User: The target is a bacterial HicB family protein, possibly just one domain of it. The site takes in a strand, one face of a helix and neighbouring loops, and the binder is a nanobody.

Target sequence: MATPEQTQAARYRYSVRWSPADGEFVASVAQFPSLSWLDSDRFRARAGIRRLVSAVLLDLAESGEPVPRL

Starting nanobody: QLQLVESGGGLVQAGGSLRLSCTASGNLFQVGWFRQGPGKEREFVASIQWQQGSTYYADSVKGRFTISRDNAKNTLYLQMNSLKSEDTAVYYCAKLMPIASPELNYRPEGYNVWGKGTRVTVSS

A model of the two together, with the target as the first chain:
């Protein structure tokens, strides 16, 4: 079953672009502009940034910090 | 609440080495080291993206300092080699605000949880 953080992470806006400079795909999320995930495979990059956002949301919940608006 | 506790500071001769530790009481995603020398502003030293392991360094420390992590101990390290008198400072462990703009990744204003600092003195 998805955790509350995984469920919330799915609601943010993600994008994946090819980076010629890095030779990899770069996944990003609009609501967390400093987060990224690089991978040579587009789908792994998307999955990676989603997992990272889930971890960040857990951290915010544990610290009592607000989450970004959708 | 996330707490960050630095240790490992001390007095060391120029050319020497020292390892700083920062133990966290909660989950980490992007954390780093800043330092403040006498009469200077707090400046970026190094950071690591916890999950993927990506590292970033200030030009003044590249090749001499290494940031690393031990996930099992929830601990961030800064290995400082070839120390110079210019490295004398209070070193702070800090956590990036998740919503910080990318240009703030290298600025103290982007960080919202700070340790109390550990003093490093490099003697000649």
């Amino acid at each position: 079953m998805a955790t509350p953080e995984q469920t919330q992470a799915a609601r943010y806006r993600y994008s994946v672009r090819w980076s010629p400079a890095d030779g990899e795909f770069v996944a990003s999320v609009a609501q967390f502009p400093s987060l990224s995930w690089l991978d040579s495979d587009r789908f792994r990059a998307r999955a990676g940034i989603r997992r990272l956002v889930s971890a960040v949301l857990l951290d915010l919940a544990e610290s009592g910090e607000p989450v970004p608006r959708l | 609440q996330l707490q960050l506790v630095e240790s490992g500071g001390g007095l060391v001769q120029a050319g020497g080495s020292l390892r700083l530790s920062c133990t966290a009481s909660g989950n980490l995603f992007q954390v780093g080291w800043f330092r403040q020398g006498p009469g200077k502003e707090r400046e970026f030293v190094a950071s690591i993206q916890w999950q993927q392991g990506s590292t970033y360094y200030a030009d003044s420390v590249k090749g001499r300092f290494t940031i690393s992590r031990d996930n099992a101990k929830n601990t961030l390290y800064l290995q400082m080699n070839s120390l110079k008198s210019e490295d004398t400072a209070v070193y702070y462990c800090a956590k990036l605000m998740p919503i910080a703009s990318p240009e703030l990744n290298y600025r103290p204003e982007g960080y919202n949880v700070w340790g109390k600092g550990t003093r490093v003195t490099v003697s000649s």

How should I read the comparisons?

Model: Every structure and binding effect here is predicted, and none comes from a measurement. Each candidate makes one substitution in the current lead, initially the starting nanobody, and is compared with it. Numbering runs sequentially along each chain rather than by an antibody scheme.

User: The binder's Q52 rests against target W37 and hydrogen-bonds to the backbone of L38. Is Q to L at position 52 a favourable change?

Model: No, it is predicted to be unfavourable, and Q52 stays. The candidate has no reliable bound arrangement. Leucine is similar in size but its side chain cannot hydrogen-bond, so losing the link to the target's strand is a likely cause.

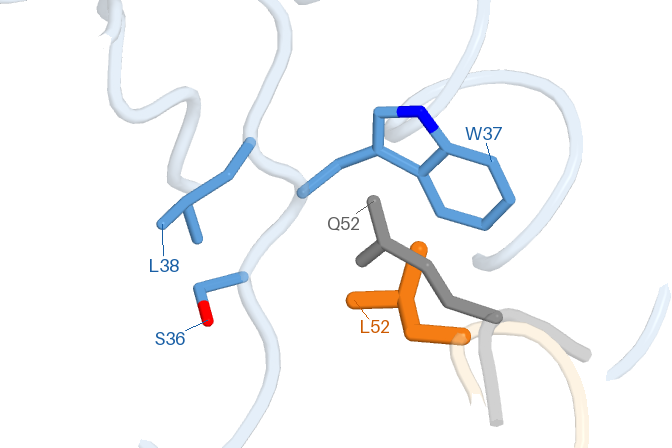
Q to L at position 52, with the old side chain in gray, the new one in orange and target S36, W37 and L38 in blue. These views use one predicted model apiece and draw its polar contacts as dashes; the text follows the consensus of the predictions, so the two can differ.

User: The binder's F29 lies against target L35 and V56. With F to Y at position 29, would it hold on more firmly?

Model: No, it is expected to hold about as firmly as before, so F29 remains. Tyrosine touches target V56 and D59 but not L35, and binder Q51 loses contact with target L52. The ring seems to do a similar job with or without a hydroxyl.

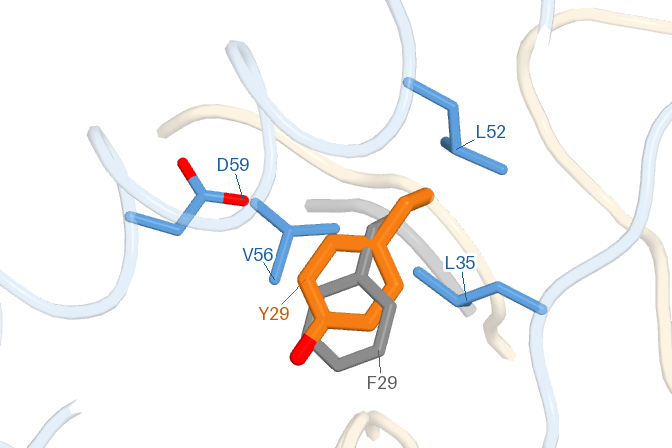
F to Y at position 29, with target L35, L52, V56 and D59.

User: The binder's Q51 contacts target W37 and L52. Does Q to E at position 51 strengthen binding?

Model: No, predicted binding gets weaker, and the substitution is dropped. This candidate cannot be placed on the target with confidence. A charge beside hydrophobic residues may be costly in this version of the binder, though there are no contacts to confirm that.

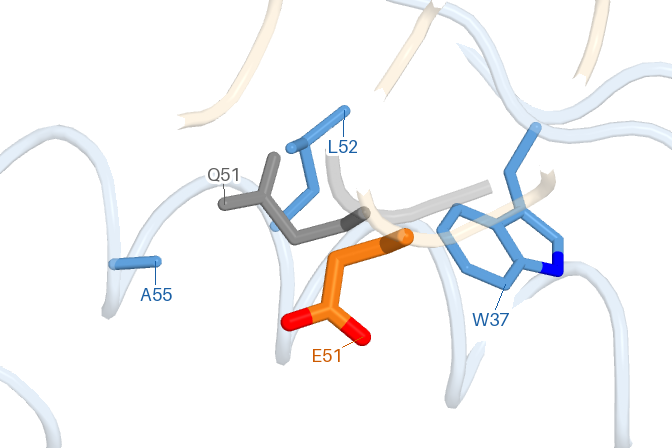
Q to E at position 51, with target W37, L52 and A55.

User: The binder's L28 has no consistent contact with the target. Is L to I at position 28 an upgrade over the current lead?

Model: No, it is a sideways move in the predictions, and L28 stays. Isoleucine finds no lasting contact either, so the branching of this side chain probably matters little to the interface.

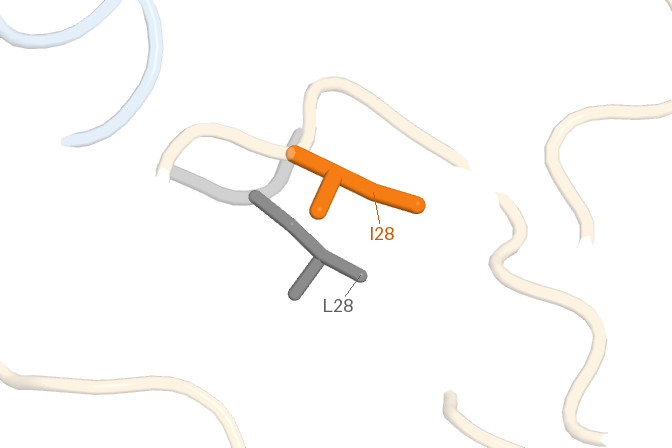
L to I at position 28, with no target residue near enough to draw.

User: The binder's Q49 only grazes target S36, W37 and L52. What happens with Q to L at position 49?

Model: Computed binding gets weaker, so Q49 is retained. No dependable complex emerges, and such light contacts do not explain why. The polar side chain might help support the binder's neighbouring loop.

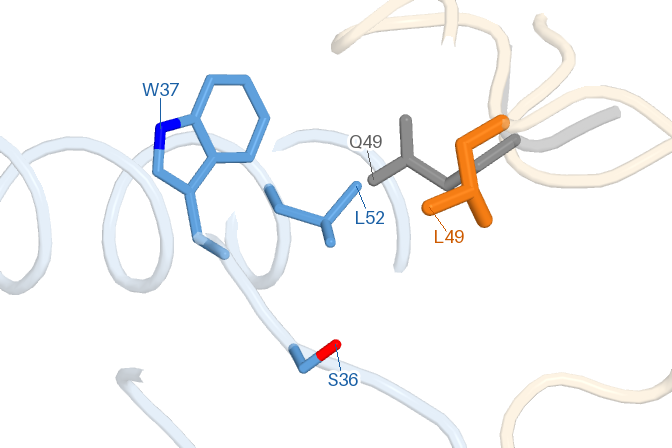
Q to L at position 49, with target S36, W37 and L52.

User: The binder's N112 hydrogen-bonds to target E65. Is N to S at position 112 favourable?

Model: It is predicted to be neutral, and the current lead stands. The shorter serine only brushes target E65, which suggests that the hydrogen bond contributes little.

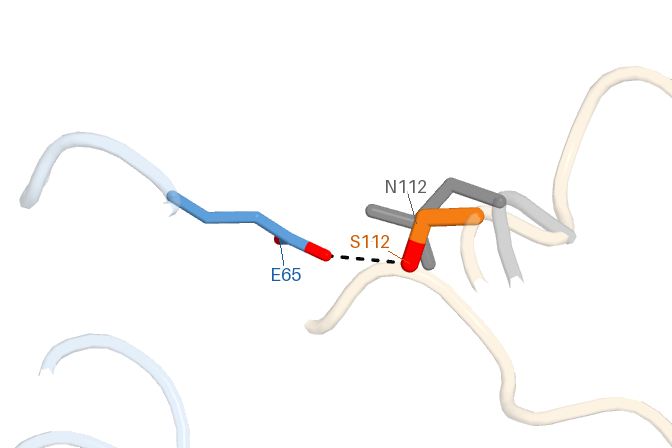
N to S at position 112, with target E65.

User: Would Q to I at position 52, replacing the glutamine that meets target W37 and the L38 backbone, give a firmer hold?

Model: No, the expected hold is less firm, and Q52 stays. The candidate's position on the target is uncertain. Like leucine, isoleucine offers hydrophobic surface but nothing to bond with the backbone, apparently a poor exchange.

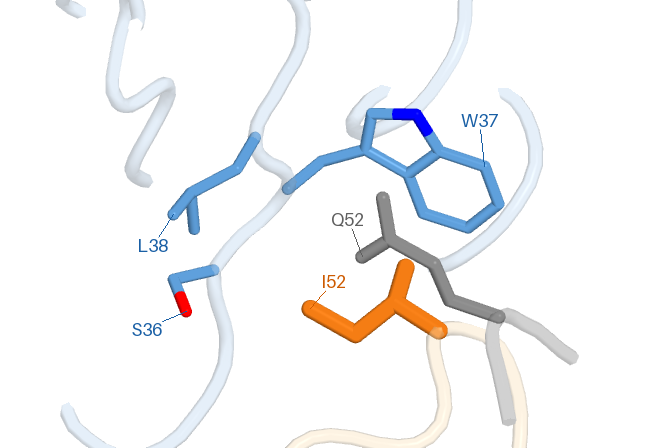
Q to I at position 52, with target S36, W37 and L38.

User: The binder's S54 makes no lasting target contact. Does S to R at position 54 strengthen binding?

Model: Yes, it strengthens predicted binding, and this candidate becomes the current lead. R54 forms a salt bridge with target E24 and lies against L38. Elsewhere, binder N27 gains contact with target L58, binder Q49 with target W37, and the backbone of binder P98 hydrogen-bonds to target S34, while binder Q51 loses target L52. Arginine probably helps by reaching partners that serine cannot, offering both a charged tip and a long stem to pack with.

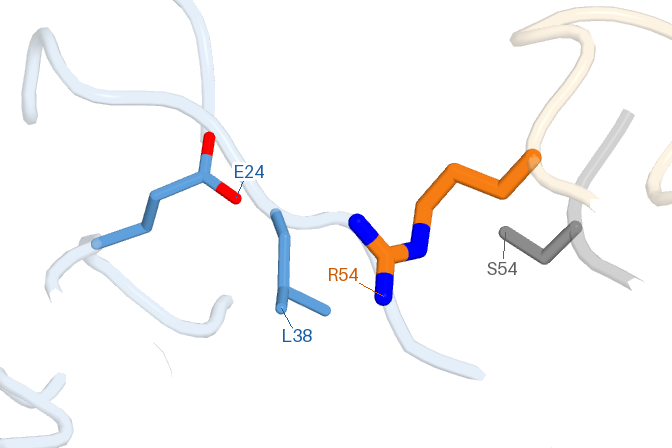
S to R at position 54, with target E24 and L38.

User: The binder's N27 now touches target L58 and hydrogen-bonds to E62. Is N to H at position 27 an upgrade?

Model: No, it is modelled as a sideways move and is not carried forward. Histidine hydrogen-bonds to target E62 and leans on that residue instead of L58. One polar partner for E62 seems to stand in for another.

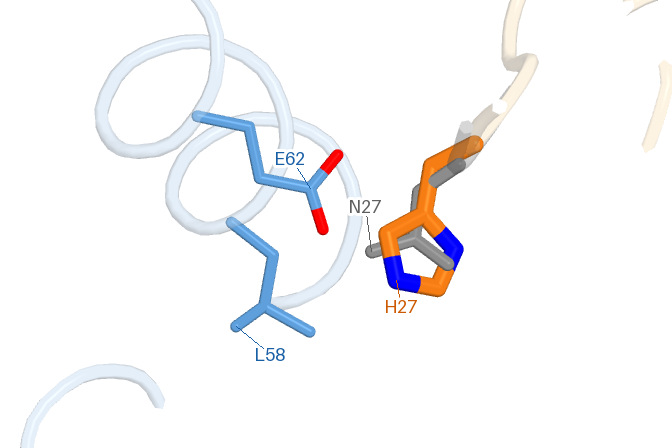
N to H at position 27, with target L58 and E62.

User: The binder's Q52 still engages target W37 and the L38 backbone. What happens with Q to G at position 52?

Model: Binding is predicted to weaken, so the current lead is unchanged. No convincing bound structure appears. Glycine removes the side chain behind both contacts and may also loosen the loop.

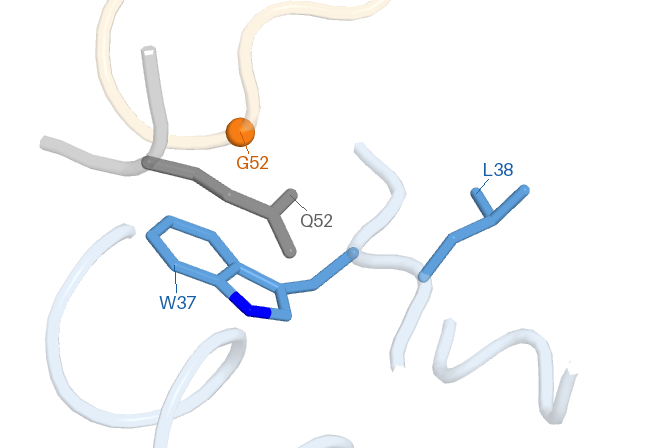
Q to G at position 52, with target W37 and L38.

User: Is Q to W at position 52 favourable, in place of the same glutamine against target W37 and L38?

Model: No, the prediction is unfavourable, and Q52 remains. This candidate also lacks a trustworthy placement. Tryptophan has a hydrogen-bond donor, but its bulky, rigid ring probably cannot reproduce glutamine's geometry at the strand.

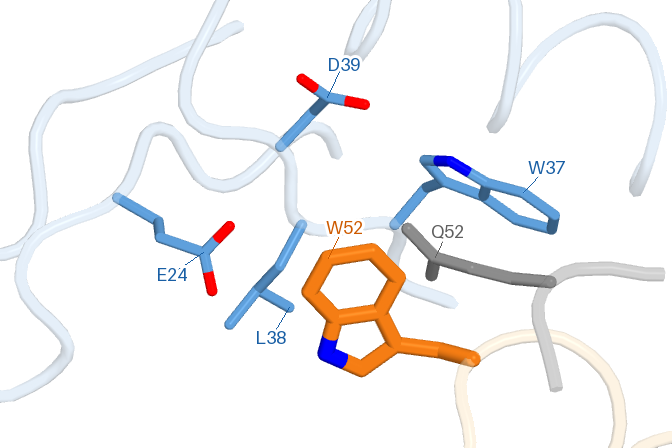
Q to W at position 52, with target E24, W37, L38 and D39.

User: In the current lead, binder Q51 rests on target W37 alone. With R54 present, would Q to E at position 51 make it hold more firmly?

Model: No, the modelled hold is about as firm as before, and Q51 stays. Glutamate keeps the W37 contact and forms a salt bridge with target R51. Binder L96 gains contact with target S34, while binder N27 loses target L58. This substitution is predicted to harm the starting nanobody, so the extra anchoring from R54 may be what makes it tolerable here.

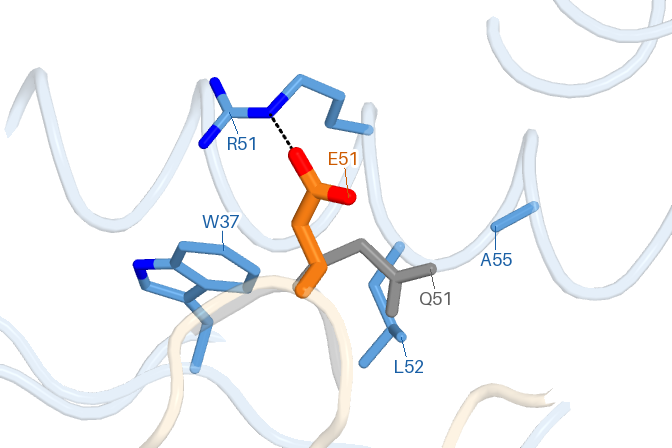
Q to E at position 51, with target W37, R51, L52 and A55.

User: Does N to D at position 27 strengthen binding, given that the asparagine contacts target L58 and bonds to E62?

Model: No, computed binding stays about the same, and aspartate is not adopted. It puts a negative charge near target E62. Binder Q49 loses target W37 and L52, and the hydrogen bond from the binder's P98 backbone to target S34 goes, but binder N105 and the S101 backbone gain bonds to S34. Those gains may offset the losses and the repulsion.

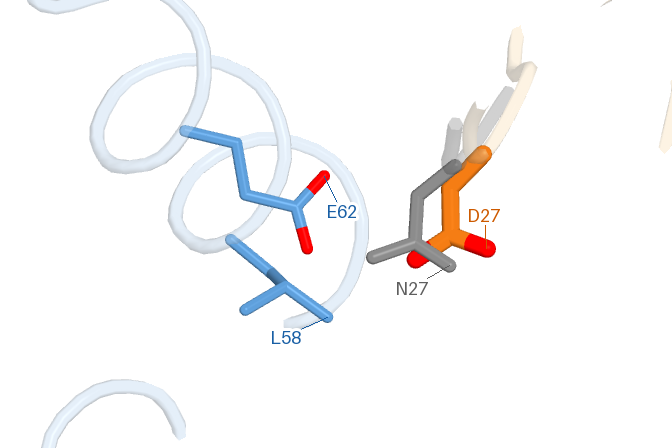
N to D at position 27, with target L58 and E62.

User: Is Q to R at position 52 an upgrade on the glutamine that sits against target W37 and bonds to the L38 backbone?

Model: No, it is a predicted downgrade, and Q52 is kept. How the candidate would sit on the target is unresolved. Arginine can donate hydrogen bonds, so polarity alone seems insufficient, and its length or charge may not suit this spot.

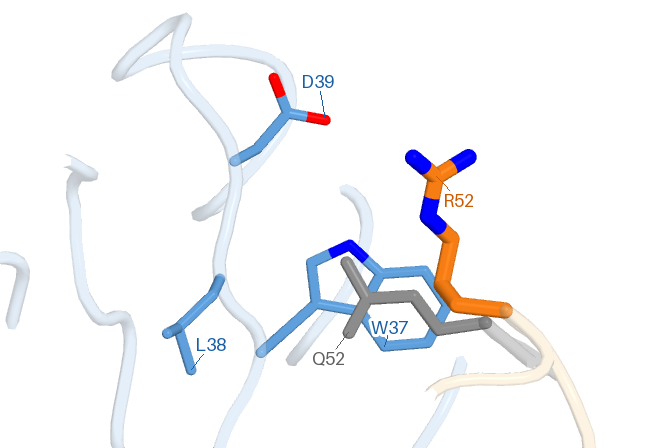
Q to R at position 52, with the variant overlaid on the earlier design's pose beside target W37, L38 and D39.

User: What happens with N to R at position 27, where the asparagine meets target L58 and E62?

Model: Predicted binding improves greatly, and this becomes the current lead, carrying R27 and R54. R27 lies along target L58 and D59 and forms salt bridges with both D59 and E62. Binder F29 shifts from target L35 to L52 and A55, binder Q51 regains target L52, and binder Q49 loses target W37 and L52. A long, positive side chain can span two acidic residues a helical turn apart, which probably explains why arginine helps where histidine and aspartate do not.

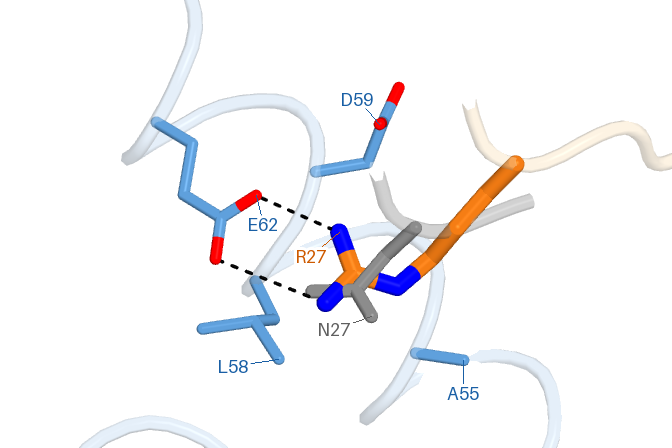
N to R at position 27, with target A55, L58, D59 and E62.

User: The binder's I99 nestles against target F32 and P68. Is I to T at position 99 favourable?

Model: Yes, it is predicted to be favourable, and T99 joins R27 and R54 in the current lead. Threonine keeps target F32 and gives up P68, while binder P98 gains a backbone-to-backbone hydrogen bond with target S34. The smaller side chain, still branched, may let the two backbones settle together more closely.

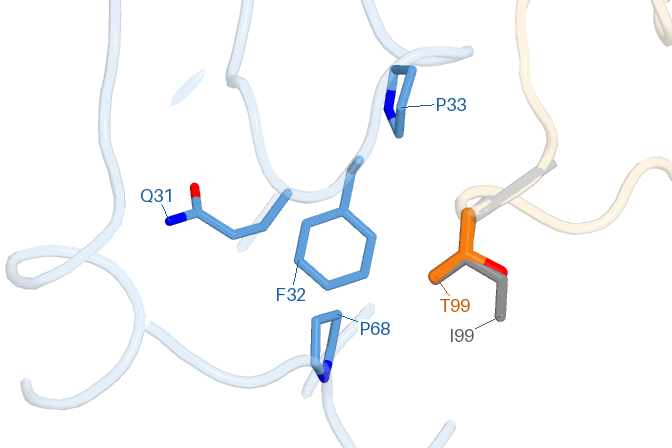
I to T at position 99, with target Q31, F32, P33 and P68.

User: The binder's R27 contacts target L58 and pairs with D59 and E62. Does R to N at position 27 strengthen binding now that T99 is present?

Model: No, modelled binding gets far weaker, so R27 stays. Asparagine only skims those three residues, and binder F29 returns to target L35, losing L52, A55 and D59. This reversal supports the idea that arginine both grips the helix and helps seat F29 against it.

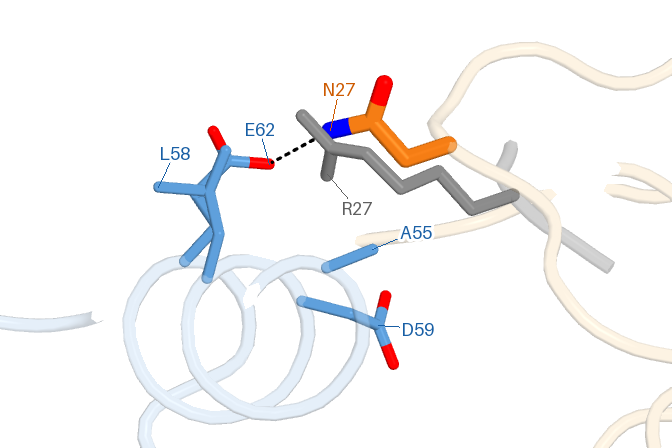
R to N at position 27, with target A55, L58, D59 and E62.

User: The binder's M97 makes only glancing contact with target S34. Is M to N at position 97 an upgrade?

Model: No, the prediction is a sideways move, and M97 remains. Asparagine is just as marginal at target S34, so this side chain probably carries little of the interface.

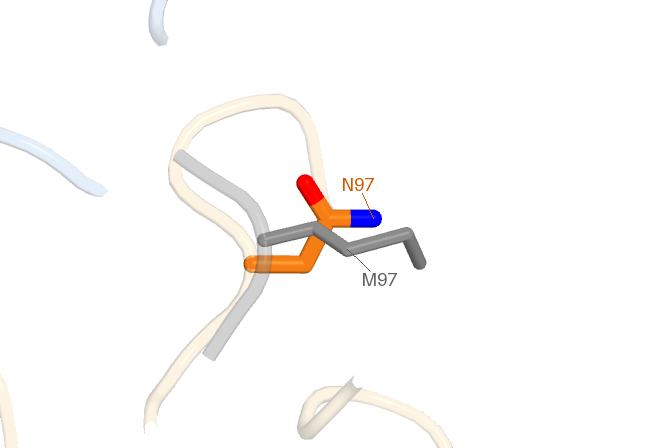
M to N at position 97, with no target residue close enough to show.

User: The binder's P102 sits against target P33. What happens with P to K at position 102?

Model: Expected binding is roughly unchanged, and P102 stays. Lysine preserves the P33 contact but brings its positive charge near target R17. Its flexible tip may turn toward solvent and soften any repulsion.

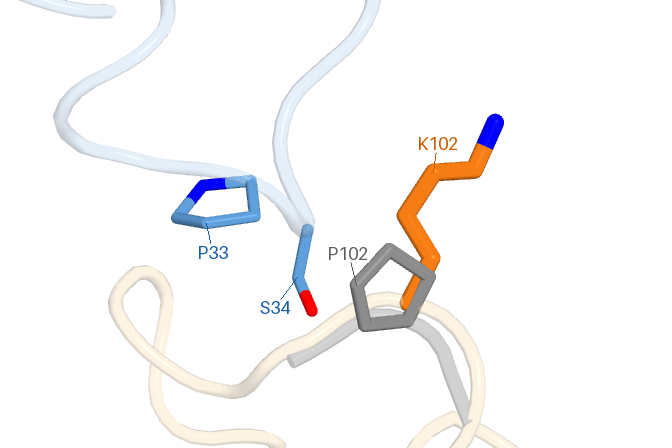
P to K at position 102, with target P33 and S34.

User: Which design comes out best overall?

Model: It is the one combining N to R at position 27, S to R at position 54 and I to T at position 99. Its predicted binding is far better than the starting nanobody's, and its interface is modelled with confidence.

Final sequence: QLQLVESGGGLVQAGGSLRLSCTASGRLFQVGWFRQGPGKEREFVASIQWQQGRTYYADSVKGRFTISRDNAKNTLYLQMNSLKSEDTAVYYCAKLMPTASPELNYRPEGYNVWGKGTRVTVSS

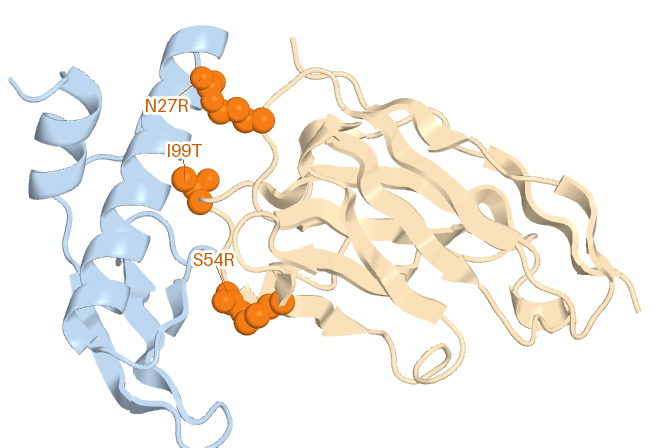
The whole final complex, with the target in pale blue, the binder in pale orange and the side chains that differ from the start as orange spheres.

User: What does this target want from a binder?

Model: At the target's helix, the predictions favour arginine at binder position 27, pairing with target D59 and E62 and giving the largest gain. Binder K95 also pairs with D59, though no candidate tests it. An aromatic ring at binder position 29 covers target L52, A55, V56 and D59.

At the strand, they favour glutamine at binder position 52, against target W37 and the L38 backbone, with binder Q51 alongside on target W37 and L52. Arginine is preferred to serine at position 54. In the final complex it touches target L38 and hydrogen-bonds to S36 instead of pairing with E24, so its reach may matter more than one salt bridge.

At the target's loop from F32 to L35, they favour threonine over isoleucine at binder position 99, with the backbones of binder P98 and A100 bonding to target S34.

The predictions argue against leucine, isoleucine, glycine, tryptophan or arginine at binder position 52, leucine at 49 and a return to asparagine at 27. Glutamate at 51 is neutral at best, and the substitutions tried at 28, 97, 102 and 112 offer no predicted gain.